# A nanobody against a UBP-type domain-containing protein

A tryptophan on a loop of this UBP-type domain-containing protein marks the binding site, which mixes aromatic rings with acidic and basic side chains. The binder is a nanobody that meets it with three loops, CDR1, CDR2 and CDR3, and part of its framework. All structures and effects on binding are computed, not measured.

Target sequence: MTSDTGIDPTVPPSGTGCVECDAADGWWFHLRRCASCGHVGCCDSSPGQHATGHYRSTGHPVVQSFEPGEEWYWDYATSEVRESGPELAPPGSHPADQPSPGPAGRVPADWASTLHR

Starting nanobody: EVQLVESGGGVVQPGGSLRLSCAASGFTLRYSDNYWYRQAAGIERELIAAIFPDGYTVYVDSVKGRFTISRDNSENTMYLQMNSLRAEDTGLYYCARRAPGSSKDDEDDDELYSWGQGTLVTVSS

In silico complex, binder last:
Amino acid sequence: MTSDTGIDPTVPPSGTGCVECDAADGWWFHLRRCASCGHVGCCDSSPGQHATGHYRSTGHPVVQSFEPGEEWYWDYATSEVRESGPELAPPGSHPADQPSPGPAGRVPADWASTLHR
Amino acid sequence: EVQLVESGGGVVQPGGSLRLSCAASGFTLRYSDNYWYRQAAGIERELIAAIFPDGYTVYVDSVKGRFTISRDNSENTMYLQMNSLRAEDTGLYYCARRAPGSSKDDEDDDELYSWGQGTLVTVSS
């Protein structure tokens, strides 16, 4: 399955939170997992948009939703959603009891009014 | 081509209800972030509700408990049920889809979002 462009199903995710948000004490709404290298970054509704930033710096074109119960992929190179794909190395999502938005303690009270940019 | 078409607006008395519809084509609602916005005269367009791929919903405080966003995935249609309407709810209501992969720094809302044409809601006695 690594021959599928931009997907290496053997690579586990980097962790359960956005790498850049954790380093900067920021917050995220939803998480995306790079299907090539396992980088976990925050979604485009999040202040940091770090999953898109990761694509722009690395060229890795495919992310999968890292939300529990979601299997869909986003392909930045083609601007298409893919409803399914190869199973990626576990875990397939952040823990179900991890809050969205998160992490606990860094999410501002008015976060909902700031979701869009 | 991405299209969003709102319907269901009209004139209603305070305390009344309306249900808005947003028919989408050119993308699958279930796999995108989708929104209801409203714009009253002389005010910037404001977010009122969102629904995400996992079904999670978000509401601003001014509509929480009165408005319900939902979607029907088989019809690719999103709804806004508006109850207990007030005069301050009057405005043009838009549905919107945010384009994935957009840069945060150099794009305006028209480049980040696909918008419908809007449906007018008037709450008056």
């Amino acid at each position: 399955m690594t021959s599928d462009t931009g997907i290496d199903p053997t690579v586990p995710p980097s962790g359960t939170g956005c790498v850049e948000c954790d380093a900067a004490d920021g917050w995220w709404f939803h998480l995306r997992r790079c299907a090539s290298c396992g980088h976990v970054g925050c979604c485009d509704s999040s202040p940091g948009q770090h999953a898109t930033g990761h694509y722009r710096s690395t060229g890795h074109p495919v992310v999968q939703s890292f939300e529990p119960g979601e299997e869909w992929y986003w392909d930045y190179a083609t601007s298409e959603v893919r409803e399914s794909g190869p199973e990626l190395a576990p875990p397939g999502s952040h823990p179900a009891d991890q809050p969205s938005p998160g992490p606990a303690g860094r999410v501002p009270a008015d976060w909902a009014s700031t979701l869009h940019r | 081509e991405v299209q969003l078409v709102e319907s269901g607006g009209g004139v209603v008395q305070p305390g009344g209800s309306l249900r808005l519809s947003c028919a989408a084509s050119g993308f699958t609602l279930r796999y995108s972030d989708n929104y209801w916005y409203r714009q009253a005269a002389g005010i910037e367009r404001e977010l009122i509700a969102a629904i995400f791929p996992d079904g999670y919903t978000v509401y601003v405080d001014s509509v929480k408990g009165r408005f319900t966003i939902s979607r029907d995935n088989s019809e690719n249609t999103m709804y806004l049920q508006m109850n207990s309407l007030r005069a301050e709810d009057t405005g043009l209501y838009y549905c919107a889809r945010r384009a994935p992969g957009s840069s945060k720094d150099d794009e305006d809302d028209d480049e980040l979002y696909s918008w419908g044409q809007g449906t007018l809601v008037t709450v008056s006695s």

Residues are numbered sequentially along each chain, not by an antibody scheme. Each design is built from the best design so far and compared with it.

## The aromatic patch and its polar neighbours

The first design swaps binder Tyr31 to Lys in CDR1 and Asp54 to Gln in CDR2. Carrying both, the binder is predicted to form a far weaker interaction than the starting design, and neither is kept. Tyr31 rests against target Trp72, Val81 and Glu83, while Asp54 makes a backbone hydrogen bond to target Glu70, despite the like charges of that residue and Glu67. The variant cannot be placed reliably. Losing the ring may outweigh any relief of repulsion, but either swap could be responsible.

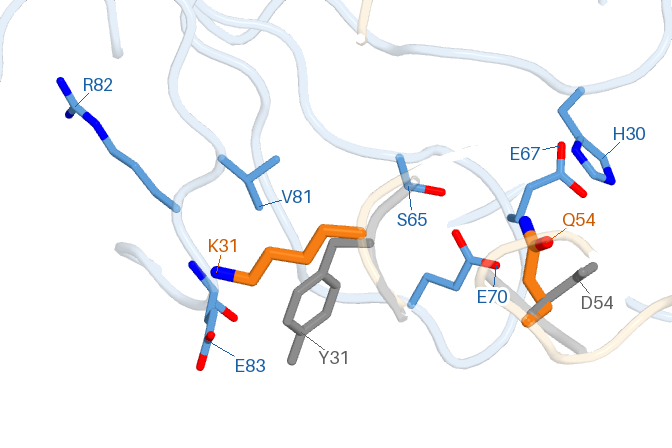
Asp54 to Gln and Tyr31 to Lys, laid onto the earlier pose near target Glu67, Glu70, Val81 and Glu83, with old side chains gray, new ones orange and target residues blue. Only one of the repeated predictions is pictured each time, with dashes for its possible hydrogen bonds; some don't hold up in repeat predictions, and the text doesn't count them.

The next design swaps binder Lys104 to Asp in CDR3. Predicted affinity is about unchanged, and lysine stays. Lys104 makes a backbone hydrogen bond to target Gln49 and lies against the similarly charged target Arg117; aspartate simply touches Gln49. Removing the repulsion may roughly offset the lost contacts.

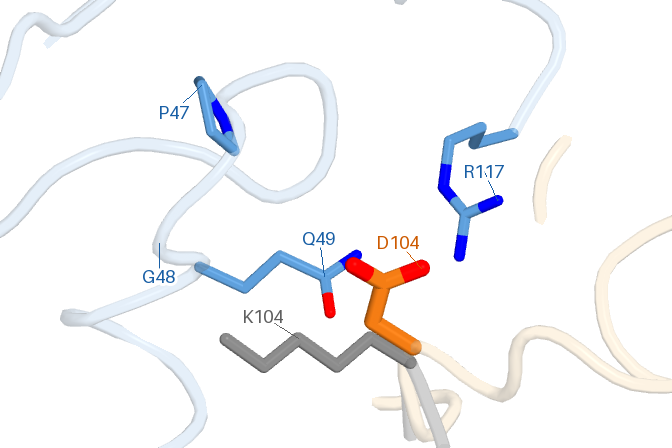
Lys104 to Asp, with target Gln49 and Arg117.

Swapping binder Gly101 to Arg and Tyr113 to Phe, both in CDR3, is expected to make a far looser binder, so both are dropped. Gly101 forms backbone hydrogen bonds to target Asp44 and Arg56, and Tyr113 leans on target His116. No dependable pose emerges. Glycine permits turns that other residues resist, so arginine may distort the loop, although the pair leaves that untested.

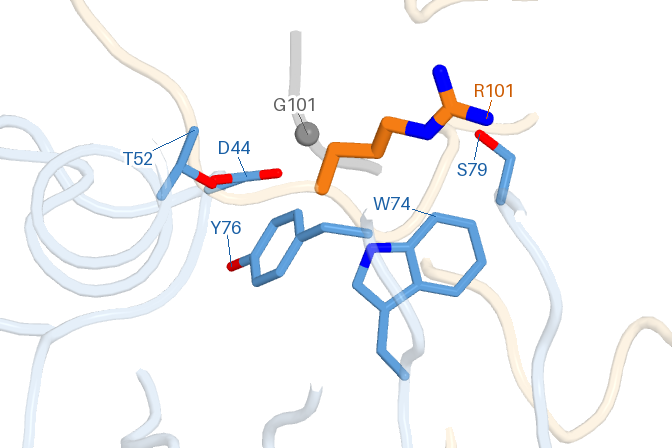
Gly101 to Arg, laid onto the earlier pose near target Asp44, Trp74 and Tyr76.

With Tyr56 to Ile in CDR2 and Pro100 to Ser in CDR3, the binder forms a stronger modelled interaction and becomes the best design so far. Ile56 keeps the tyrosine's contact with target Phe29 but gives up target Trp111, and the new serine meets target Trp74 as proline does. Elsewhere, binder Thr28 gains a hydrogen bond to target Glu83, while binder Asp33 and Arg98 lose theirs to target Ser45 and the Asp44 backbone. These contacts do not show why the pair helps.

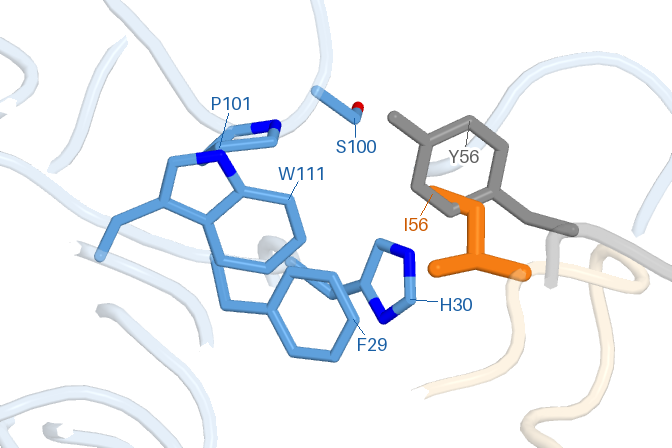
Tyr56 to Ile, with target Phe29, His30 and Trp111.

Another design swaps binder Pro53 to Lys in CDR2. Computed affinity is greatly reduced, and proline stays. Pro53 only grazes target Glu70 and Trp72, yet the lysine variant has no trustworthy placement. Proline's value may therefore lie in its compact shape and its restraint of the backbone.

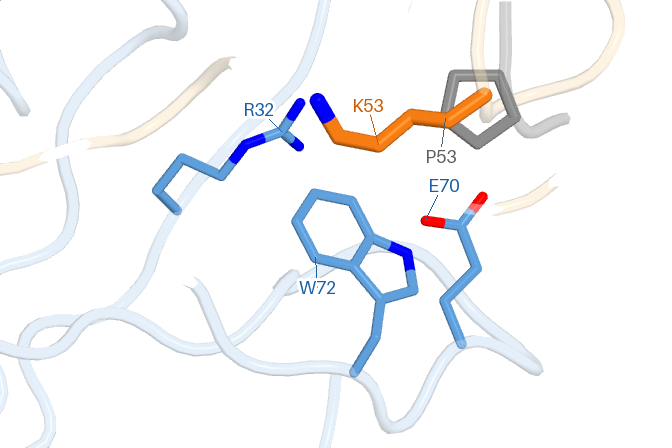
Pro53 to Lys, laid onto the earlier pose near target Arg32, Glu70 and Trp72.

Binder Tyr31 to Gly, together with Ile56 to Val, gives a far looser binder in the prediction, and the pair is discarded. Glycine removes the ring that covers target Trp72, Val81 and Glu83, and valine shortens the side chain facing target Phe29. The new contacts are uncertain. Both designs lacking Tyr31 fare badly, which suggests that the ring matters, though each carries a second swap.

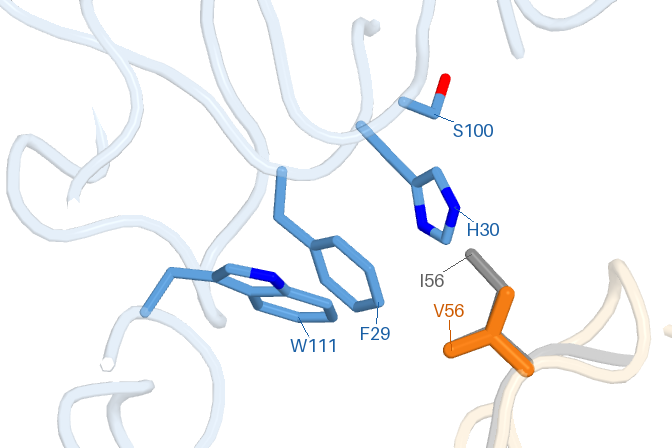
Ile56 to Val, laid onto the earlier pose near target Phe29 and Trp111.

Carrying Arg98 to Trp and Gly101 to Asn in CDR3, the binder is predicted to interact far more weakly than the best design so far, which stands. Before the swaps, Arg98 touches target Arg117 and Gly101 makes a backbone hydrogen bond to target Asp44; afterwards the model finds no convincing fit. A bulky indole could crowd the interface, or the loop may again need its glycine.

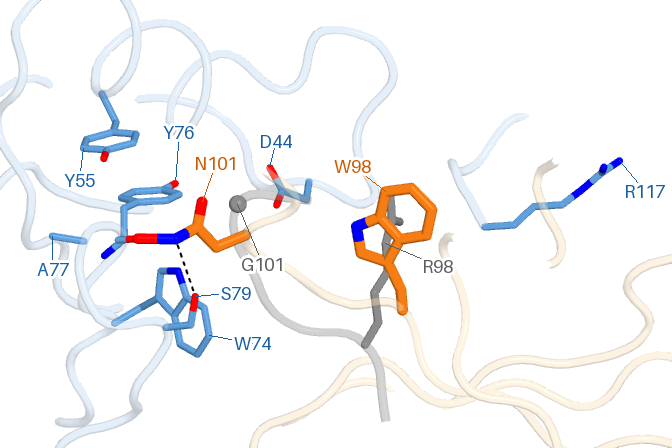
Gly101 to Asn and Arg98 to Trp, with target Asp44, Trp74, Tyr76 and Arg117.

## CDR2 against target Phe29, His30 and Glu70

The next design swaps binder Asp54 to Ser. Predicted affinity is improved, and the swap is carried forward. Serine preserves aspartate's hydrogen bond and packing with target His30 and adds a backbone hydrogen bond to target Glu70. Binder Ile56 also gains a contact with the target's Ser100. A small, neutral hydroxyl plausibly suits this spot because it bonds to histidine without bringing negative charge near the target's glutamates.

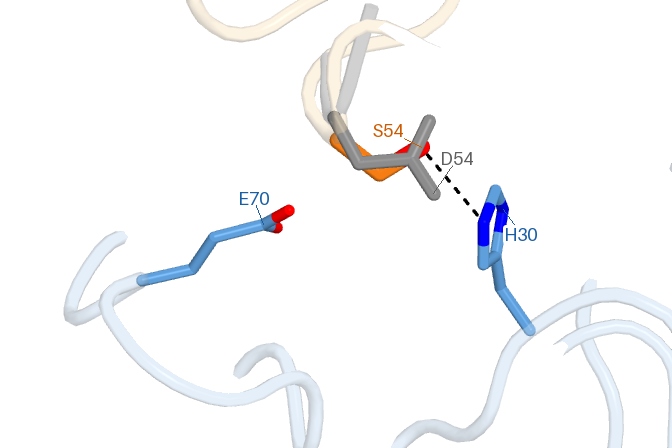
Asp54 to Ser, with target His30 and Glu70.

Swapping binder Pro53 to Tyr and binder Ser100 to His is expected to loosen binding greatly, and neither is retained. The original residues sit against target Trp72 and Trp74, respectively, whereas their replacements cannot be located with confidence. Aromatic rings often pair well with tryptophan, but these positions may lack room for them.

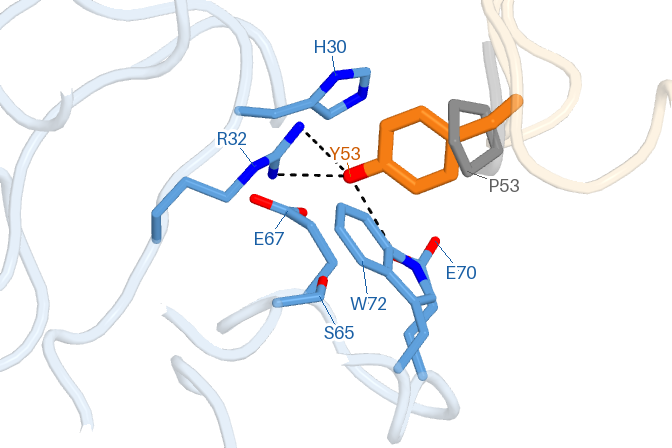
Pro53 to Tyr, with target His30, Glu70 and Trp72.

Carrying Ile56 to Tyr, which restores the starting residue, the binder forms a weaker computed interaction, so isoleucine stays. Tyrosine keeps target Phe29 and trades target Ser100 for Trp111, while binder Val58 loses contact with target Ala112. The larger ring may keep its neighbour from settling. This single swap isolates a preference for isoleucine over tyrosine that the earlier pair could only suggest.

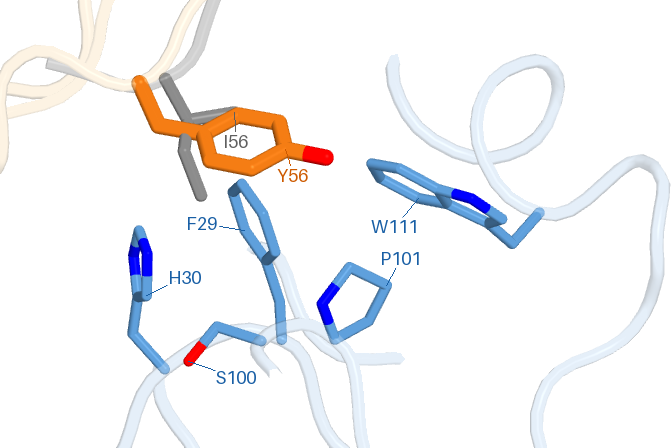
Ile56 to Tyr, with target Phe29, Ser100 and Trp111.

Another design combines binder Phe52 to Leu in CDR2 with Ser102 to Pro in CDR3. Modelled affinity is sharply reduced, and both are dropped. Phe52 lies against target Phe29 and His30, while Ser102 merely brushes target Tyr76. With no reliable structure for the variant, lost aromatic packing and a stiffened CDR3 are both possible causes.

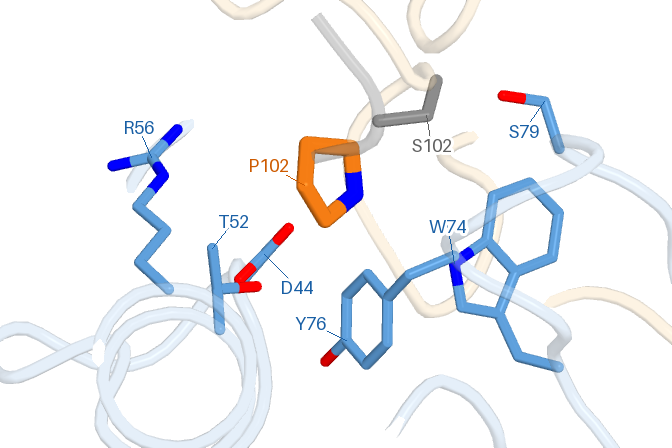
Ser102 to Pro, with target Asp44, Arg56 and Tyr76.

Binder Pro53 to Tyr with Ser54 to Gln is predicted to make a far looser binder, and the best design so far is unchanged. The swaps replace the proline beside target Trp72 and the serine bonded to target His30 and Glu70, leaving the pose unresolved. Enlarging adjacent residues may overfill this turn of CDR2.

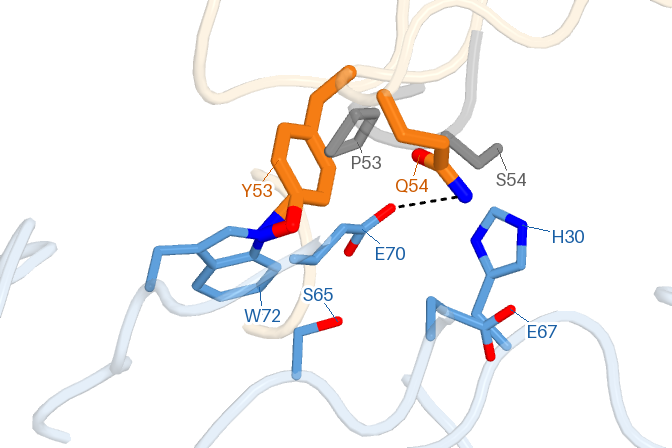
Ser54 to Gln and Pro53 to Tyr, with target His30, Glu67, Glu70 and Trp72.

With Ser54 to Tyr alone, the binder's computed interaction is far weaker, and serine stays. Tyrosine also offers a hydroxyl, but much farther from the backbone, and no credible pose shows it reproducing serine's bonds to target His30 and Glu70. A size limit would fit everything tried here: serine and aspartate are accommodated, while designs with glutamine or tyrosine fare poorly.

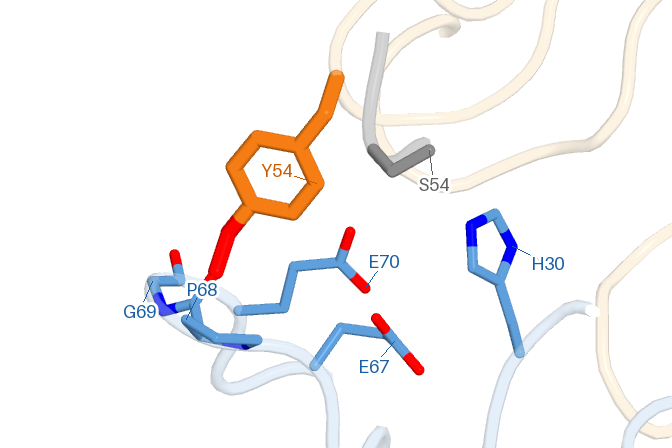
Ser54 to Tyr, with target His30, Glu67 and Glu70.

## Target Trp72, Trp74 and the C-terminal Arg117

The next design swaps binder Tyr35 to Trp in CDR1 and Pro53 to Trp in CDR2. Predicted affinity is greatly reduced, and neither is kept. Tyr35 makes only glancing contact with target Ser45 and Arg117, and Pro53 rests on target Trp72. The new rings have no dependable placement. The result agrees with every other replacement of Pro53, though added bulk at position 35 may contribute.

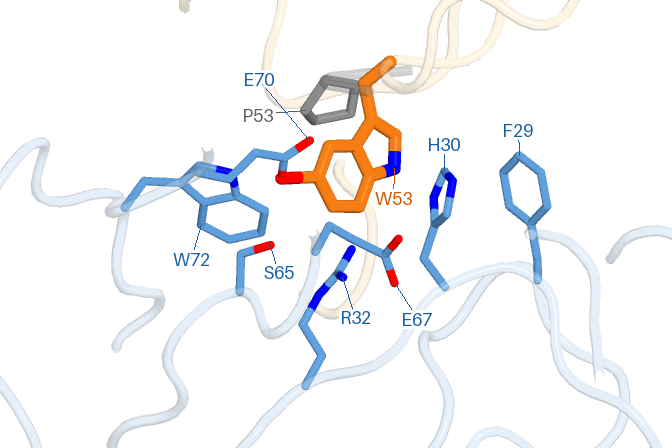
Pro53 to Trp, with target Phe29, His30, Glu70 and Trp72.

Swapping binder Ser100 to Pro and Tyr113 to Arg in CDR3 is expected to make a tighter binder, and both are kept. Where serine meets target Trp74, proline also reaches Trp72 and Val81. Arg113 preserves tyrosine's hydrogen bond to the backbone of target Arg117. Binder Asp33 regains its bond to target Ser45, and binder Arg98 again touches target Asp44 and bonds to its backbone, while binder Gly101 loses its bond to Asp44. Proline's nonpolar ring plausibly suits the tryptophan patch, but the gain belongs to the pair.

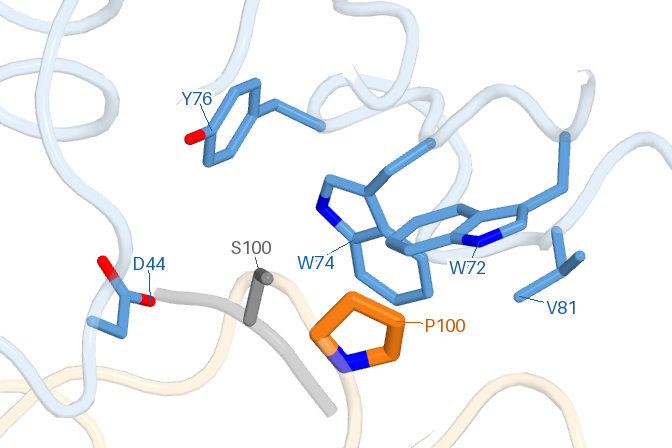
Binder Ser100 to Pro, with target Trp72, Trp74 and Val81.

## The interface as a whole

This last design is the best overall, with a confidently modelled interface and far better predicted binding than the start. It differs from the start by Asp54 to Ser, Tyr56 to Ile and Tyr113 to Arg.

Final nanobody: EVQLVESGGGVVQPGGSLRLSCAASGFTLRYSDNYWYRQAAGIERELIAAIFPSGITVYVDSVKGRFTISRDNSENTMYLQMNSLRAEDTGLYYCARRAPGSSKDDEDDDELRSWGQGTLVTVSS

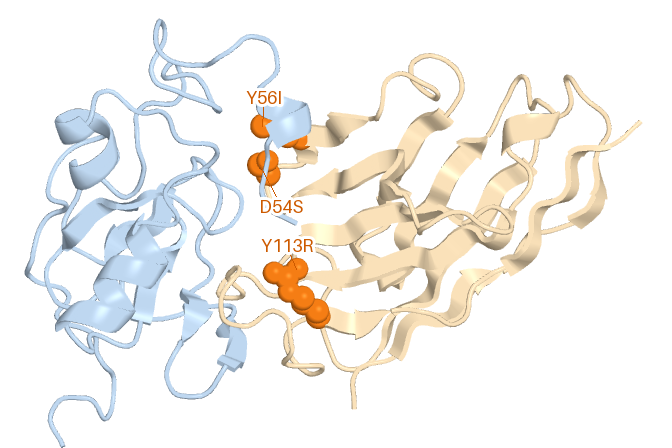
The final complex, with the target pale blue, the binder pale orange and side chains that differ from the start as orange spheres.

The predictions favor a binder that covers the target's aromatic residues with closely fitting rings and nonpolar side chains. Binder Tyr31, Pro53 and Pro100 gather around target Trp72, with Pro100 extending to Trp74. Binder Phe52 and Ile56 cover target Phe29, and binder Val58 meets target Trp111 and Ala112.

Around this packing, the favored design supplies polar partners. Binder Ser54 bonds to target His30 and Glu70, binder Asp33 to target Ser45, and binder Arg98 and Arg113 to the target's backbone. Binder Asp105 and Asp106 form salt bridges with target Arg56.

The clearest predicted preferences, drawn from single swaps, lie in CDR2: proline at 53, a small neutral hydrogen-bonding residue at 54, and isoleucine over tyrosine at 56. Paired swaps argue less directly for keeping binder Tyr31, Phe52, Arg98 and Gly101. Above all, the predictions favor avoiding long or bulky side chains at binder positions 53 and 54.